A histidine sits on a helix of the target, a Ner winged helix-turn-helix DNA-binding domain-containing protein from Pseudomonadota, with an arginine one turn before it and a glutamate one turn after. This helix and the loops that follow make up most of the site for an 89-residue minibinder.

Target sequence: MKNGNTIAFSVPKDAGKRREWIKYQLKIRGLSIAELAREHSASRQAVSTALVRSNPRWEHVIAEALDTTPNTLWPERYDPETLIPIPRKMLEAAV

Starting binder: NSDYYGEKWLRLGYEVAEAPKKALAGDESGLDKIEELLEEMAKDPKDEDVFLAGIVAYSSLMLIKKERGEFRERVEKLLAVLMEIIAQN

Predicted complex (target, then binder):
């Protein structure tokens, strides 16, 4: 159910399941990674990187299309108090 | 390793992250501050720091819209302004 306010409790925590869930959520809205890429004059591969690794620009594009926020879809990529995206270098170093 | 996006980004991002607290508590002056910050961002819409602050502002405005329905109309107007700024990047 989409009441326009939150889907946070529905987002899978497993990275692979979350990636497929996001693609599914786009699909049921009549969208796709390819369509978003076309709308932004980018390659499908460029937009899909956000599904695999930190990319604030494409995370925003995807989240907006789902009427949610990037920190809801990828909470581990954002500071929980400020919502500022964590730079990719810091995310990679934390492994 | 430095993960800073620039001195302007850190200040602007912090202020954008702080302003929503008042709005979430029901104080509409928090929206006045967000509007002021959007006006500053609009002066340099292609700056990467402005884009990053814009992502934070978007998430904050969406949260306010969800939690404070009495602000919904104004928040949607602010979101429209924000989306125009971000689209220039």
């Amino acid at each position: 159910m989409k009441n326009g306010n939150t889907i946070a409790f529905s987002v899978p925590k497993d990275a692979g399941k979350r990636r497929e869930w996001i693609k599914y959520q786009l699909k049921i809205r009549g969208l796709s990674i390819a369509e978003l890429a076309r709308e932004h004059s980018a390659s499908r591969q460029a937009v899909s990187t956000a599904l695999v690794r930190s990319n604030p620009r494409w995370e925003h594009v995807i989240a907006e299309a789902l009427d949610t926020t990037p920190n809801t879809l990828w909470p581990e990529r954002y500071d929980p108090e400020t919502l500022i995206p964590i730079p990719r270098k810091m995310l990679e170093a934390a492994v | 390793n430095s993960d800073y996006y620039g001195e302007k980004w850190l200040r602007l991002g912090y202020e954008v992250a702080e302003a929503p607290k008042k709005a979430l508590a029901g104080d509409e002056s928090g929206l006045d501050k967000i509007e002021e910050l959007l006006e500053e961002m609009a002066k340099d819409p292609k700056d990467e720091d402005v884009f990053l602050a814009g992502i934070v502002a978007y998430s904050s405005l969406m949260l306010i819209k969800k939690e404070r329905g009495e602000f919904r109309e104004r928040v949607e107007k602010l979101l429209a302004v924000l989306m125009e700024i971000i689209a220039q990047n």

None of these binders has been made or tested, so every structure and binding effect is a prediction.

The histidine is H60. In the starting design, binder helix 3 lies across the site, bringing I55 and Y58 against this residue, and binder helix 4 adds M83 and I86. Helix 1 reaches a target loop at T82. Each variant makes one change to the template, the highest-ranking design so far, and is compared with it.

The first change is F51I, in binder helix 3, where the phenylalanine rests against target R57. The variant ranks far lower, and the template stays. No reliable pose emerges, so the isoleucine's contacts are unknown. A flat aromatic ring can lie along an arginine side chain, and a shorter, branched residue probably cannot offer the same surface.

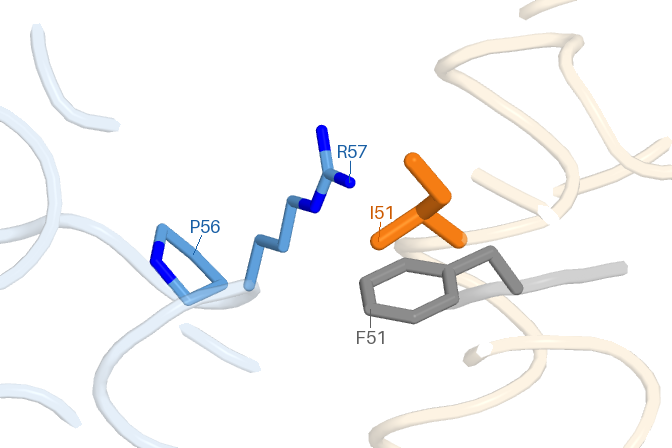
F51I near target P56 and R57, with the old side chain in gray, the new one in orange and target residues in blue. In every panel, a dashed line is a polar contact in that particular model; the text follows the consensus of the predictions, so the two can differ.

P20R replaces a proline in binder helix 1 that has no lasting contact with the target. Predicted binding is greatly improved, and this variant becomes the template. The arginine hydrogen-bonds to the backbone of target E81 and T82 and leans on L83. Elsewhere, binder Y14 now meets target T82, and binder E48 forms a salt bridge with target R57. Arginine's reach and hydrogen-bond donors suit the exposed carbonyls of a loop, which likely explains the gain, although removing a proline may also help the helix.

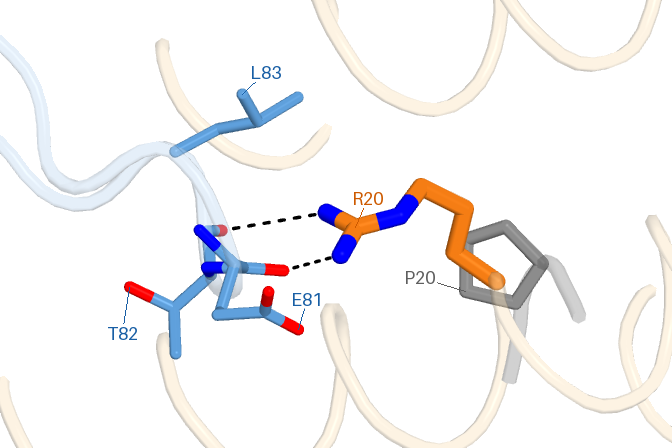
P20R with target E81, T82 and L83.

In binder helix 4, M83 lies against target H60 and E64, and M83K puts a positive charge there. The variant ranks about level with the template and is not kept. The lysine only grazes E64, and a hydrogen bond from binder Y5 to the backbone of target P85 disappears. Placing opposite charges near each other does not guarantee a salt bridge.

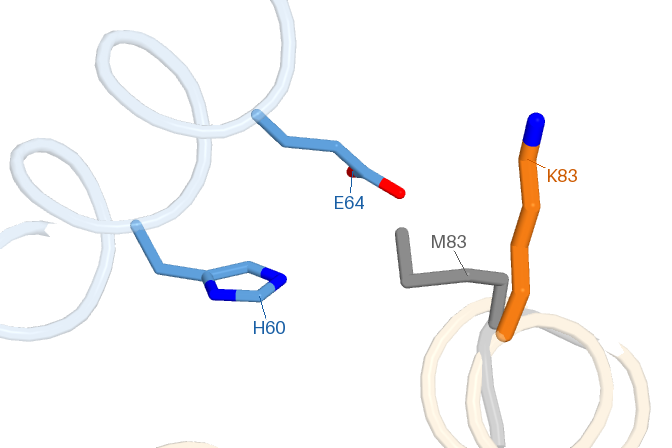
M83K with target H60 and E64.

M83S shortens the same methionine, the neighbor of target H60 and E64, to a small polar residue. Predicted binding is essentially unchanged, and methionine stays. Serine makes no consistent target contact, and binder E48 loses its salt bridge to target R57. It appears that neither the methionine's packing nor that bridge contributes much.

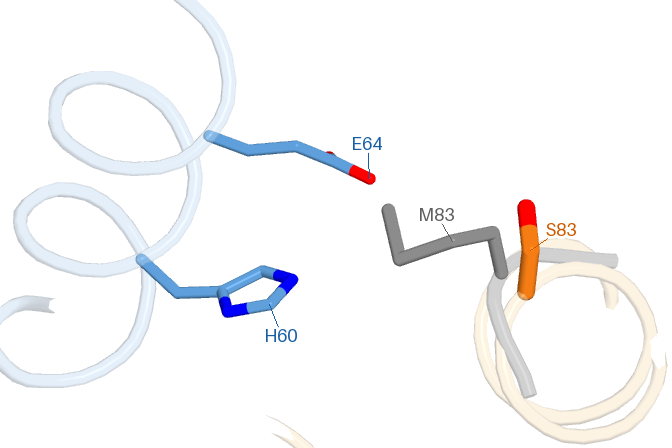
M83S with target H60 and E64.

Near the binder's N terminus, the loop residue D3 touches target K89 in the current template. D3E lengthens it by one carbon and keeps the charge. The ranking hardly moves, so the change is not carried forward. The glutamate stays against K89 and forms a salt bridge with it, while the bridge from binder E48 to target R57 is lost. These effects may cancel, or both ion pairs may be worth little in competition with water.

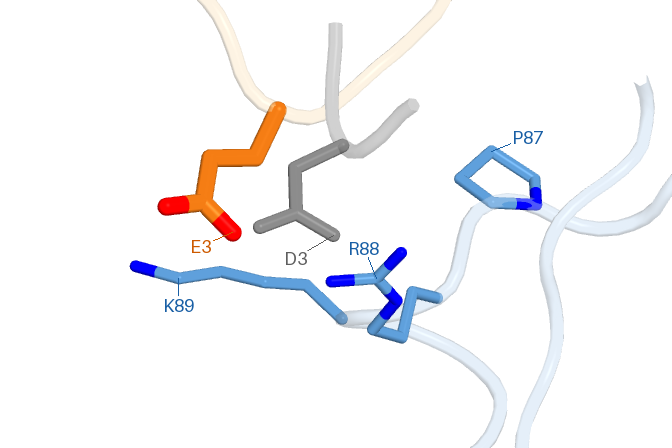
D3E with target P87, R88 and K89.

L52A trims a leucine in binder helix 3 that only brushes target P56. This change is predicted to weaken binding, and the leucine is retained. Alanine has no regular contact with the target. So light a contact hardly explains the loss; the leucine's bulk may also shield the edge of the interface or support neighboring binder side chains.

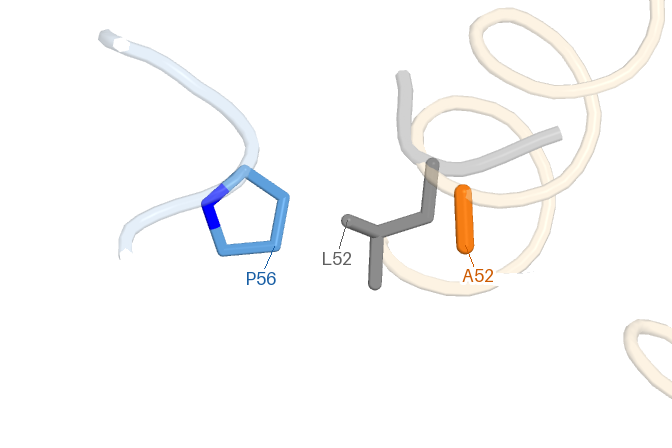
L52A with target P56.

The binder's C-terminal residue, N89, hydrogen-bonds to target R57, and N89Y exchanges its small amide for an aromatic ring. The variant is predicted to bind worse and is set aside. Tyrosine just skims R57, without the hydrogen bond. Binder E48 also loses its bridge to R57, and binder Y58 its packing against target E64. The likely reason is that asparagine holds an acceptor where the arginine can use it, which the larger residue cannot do.

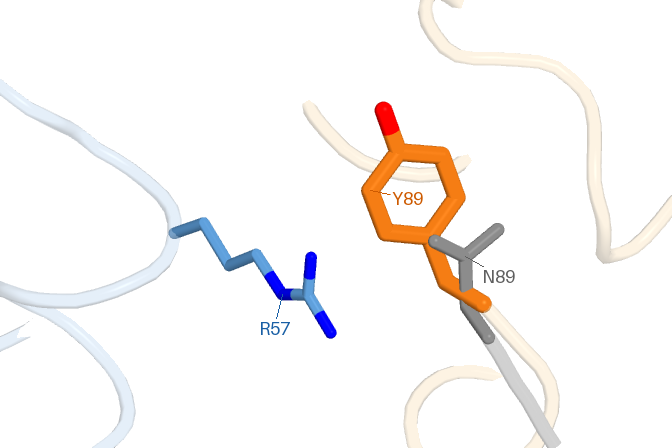
N89Y with target R57.

Y58M changes a tyrosine in binder helix 3 that contacts target H60, E64, T68, T69 and P70 and hydrogen-bonds to the T68 backbone. Predicted binding is sharply reduced, so the template keeps its tyrosine. The variant cannot be placed on the target with confidence. Methionine has neither a broad ring nor a hydroxyl, and probably cannot span the target's helix and loop in the same way. This one change does not tell us which feature matters more.

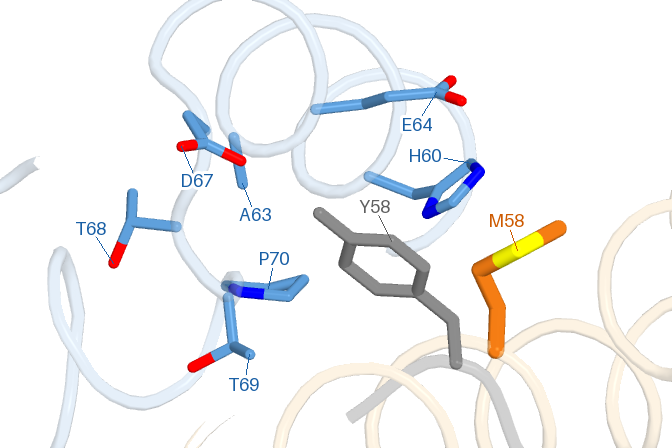
Y58M with target H60, E64, T68, T69 and P70 among the residues drawn.

One turn along the binder helix, M62 sits against target T69. M62Q substitutes a polar side chain of similar length. It is predicted to impair binding severely and is dropped. Glutamine still touches T69, so the contacts alone do not explain the result. Plausibly the position is partly buried, and an amide gives up water there without finding a hydrogen-bond partner.

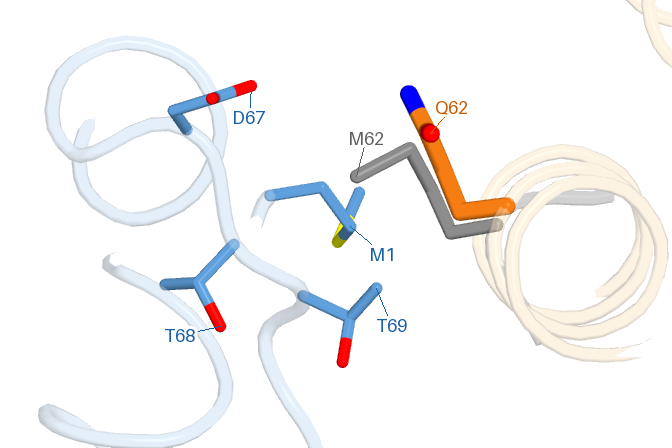
M62Q with target M1, D67, T68 and T69.

Back in binder helix 4, I86M replaces an isoleucine that rests on target H60. The variant is predicted to bind better and becomes the template, now carrying P20R and I86M. Methionine contacts the same histidine, while binder M83 no longer does. No new partner accounts for the gain, but a flexible, unbranched side chain may fit the imidazole ring more closely, and methionine is also well suited to a helix.

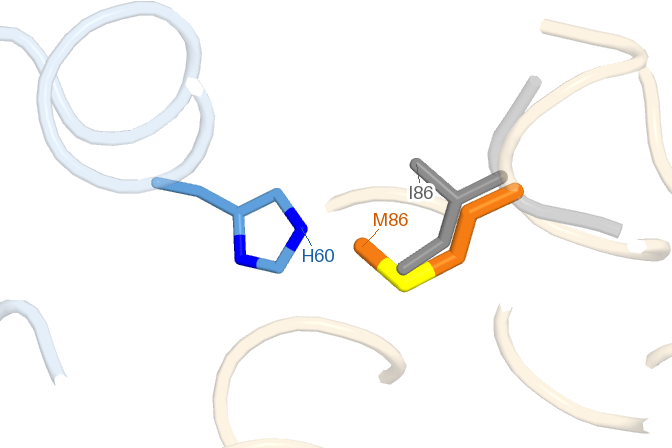
I86M with target H60.

L52Y enlarges the binder leucine that lightly touches target P56. The variant ranks about the same, and the template stands. Tyrosine makes fuller contact with the proline, to no evident benefit. Taken with L52A, this suggests that the position needs some bulk and that leucine already supplies enough.

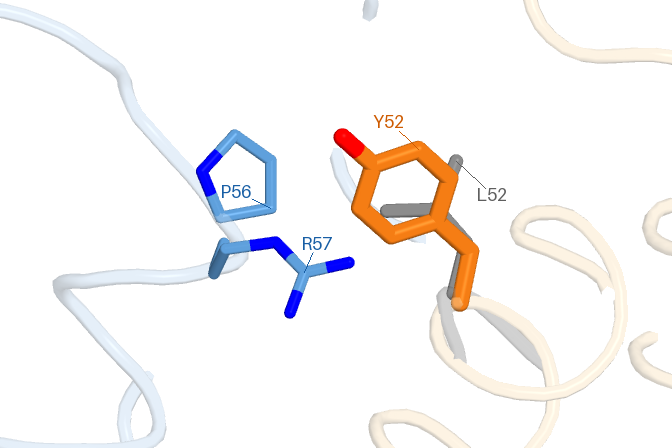
L52Y with target P56 and R57.

D3E is now made on the template containing M86, where binder D3 still touches target K89. Predicted binding stays much as it is, and aspartate remains. This time the glutamate has no persistent target contact. A salt bridge that appears in one background and not in another is probably peripheral.

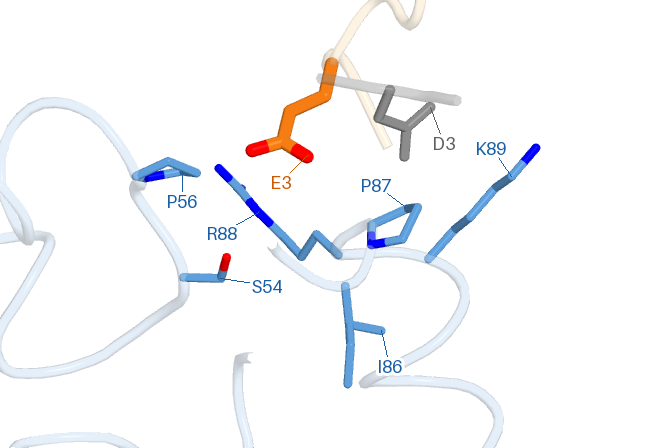
D3E with nearby target residues, including I86, P87, R88 and K89.

Binder S60, within helix 3, makes glancing contact with target L83, and S60P turns it into proline. The variant ranks far lower and is discarded. Proline settles against L83 and binder S59 gains a hydrogen bond to target N71, but binder R20 loses its bond to the backbone of target T82. Proline lacks the amide hydrogen that a helix needs, so it likely distorts the main binding helix at a cost the new contacts cannot repay.

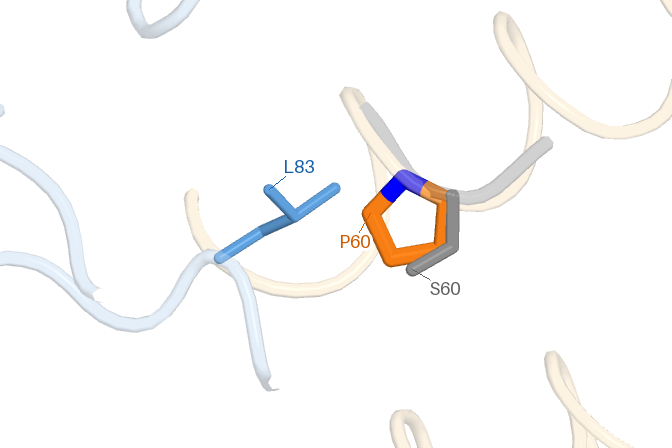
S60P with target L83.

D3Q removes the charge from the binder aspartate beside target K89. There is no clear effect on predicted binding, and the change is not adopted. Glutamine finds no stable partner on the target. As with glutamate, the simplest reading is that this position adds little to the interface.

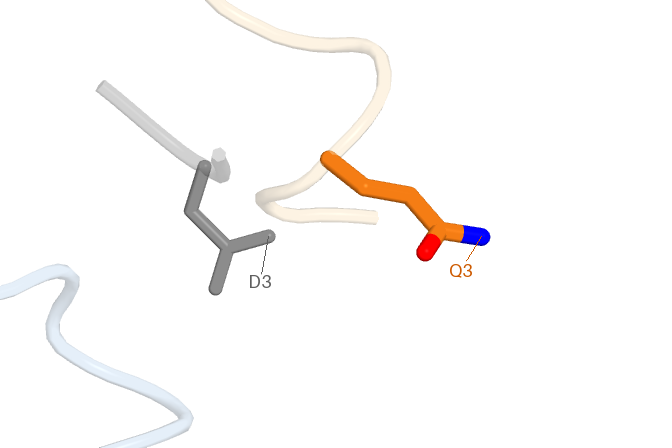
D3Q, with the old binder laid onto the new pose and no target residue close enough to draw.

I55H places a polar ring in binder helix 3, where isoleucine fits against target P56 and H60. The variant is predicted to bind far worse, and isoleucine stays. The histidine keeps target H60, loses P56, reaches P70, Y78 and P85, and hydrogen-bonds to Y78; binder M83 meanwhile leaves target E64. Touching more residues need not mean fitting better. The ring may be the wrong shape for this spot and costly to bury.

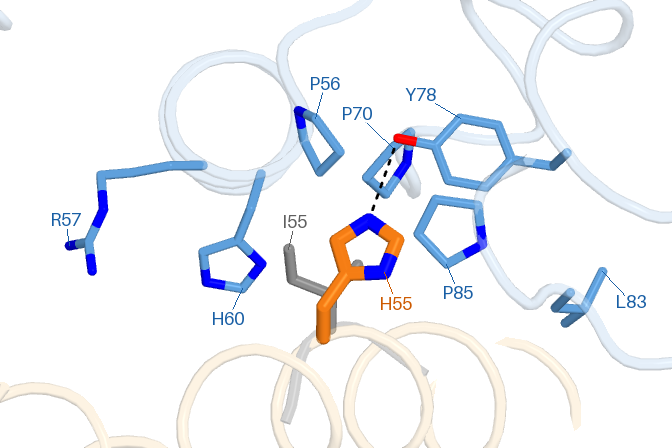
I55H with target P56, H60, P70, Y78 and P85 among the residues drawn.

I55F puts a nonpolar ring in place of the same isoleucine against target P56 and H60. This too is predicted to weaken binding greatly, leaving the template as it is. Phenylalanine keeps both contacts and adds target R57. Since polar and nonpolar rings both rank far lower, size or shape is the likelier problem: a ring may hold helix 3 out of its preferred position.

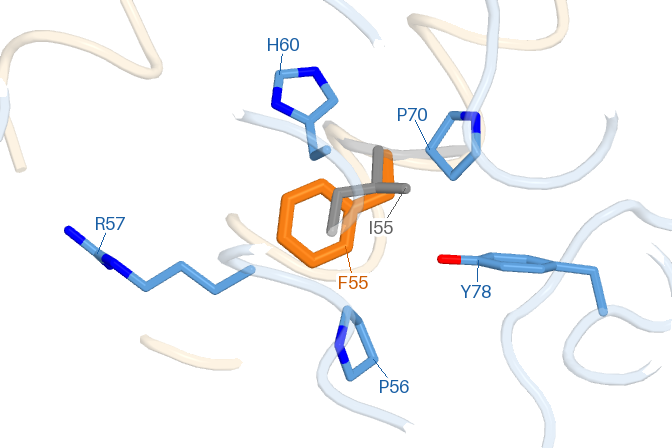
I55F with target P56, R57, H60, P70 and Y78.

In binder helix 1, W9M replaces a tryptophan that does not consistently touch the target. The variant ranks higher, and the change is kept. Methionine lies against target I84, and the backbone of binder N89 gains a hydrogen bond to target R57. The flexible side chain probably reaches a nonpolar patch on the loop that the rigid indole cannot.

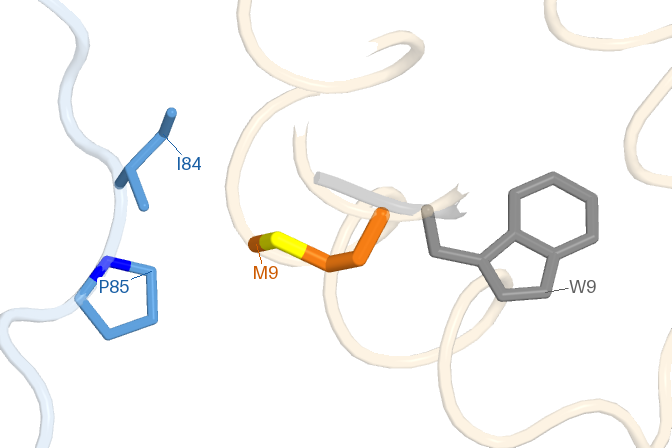
W9M with target I84 and P85.

The best design overall carries W9M, P20R and I86M. It is predicted to bind far better than the starting design, and its interface is modelled with confidence.

Final binder: NSDYYGEKMLRLGYEVAEARKKALAGDESGLDKIEELLEEMAKDPKDEDVFLAGIVAYSSLMLIKKERGEFRERVEKLLAVLMEIMAQN

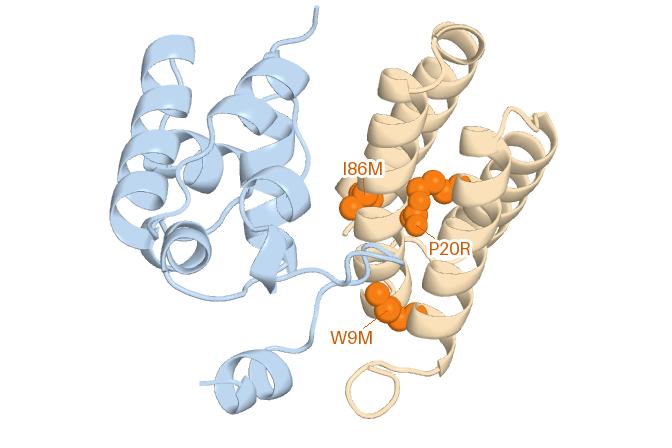
The whole final complex, with the target in pale blue, the binder in pale orange and the side chains changed by W9M, P20R and I86M as orange spheres.

For this target, the predictions favor an unbroken binder helix 3 with closely fitted side chains. It carries an aromatic ring at 51 against target R57, a compact aliphatic residue at 55 against P56 and H60, a tyrosine at 58 spanning from H60 to the T68 backbone, and a nonpolar methionine at 62 against T69. Binder position 52 does better with leucine or tyrosine than with alanine.

Around that helix, they favor an arginine at binder position 20 to bond with the backbone of target E81 and T82, flexible methionines at 9 and 86 to cover target I84 and H60, and a small hydrogen-bonding residue at 89 for target R57. Binder positions 3 and 83 tolerate the changes tried, and salt bridges come and go with little apparent effect. The changes they disfavor most are removing the ring at 51 or 58, adding one at 55, making 62 polar, and putting a proline in the middle of helix 3.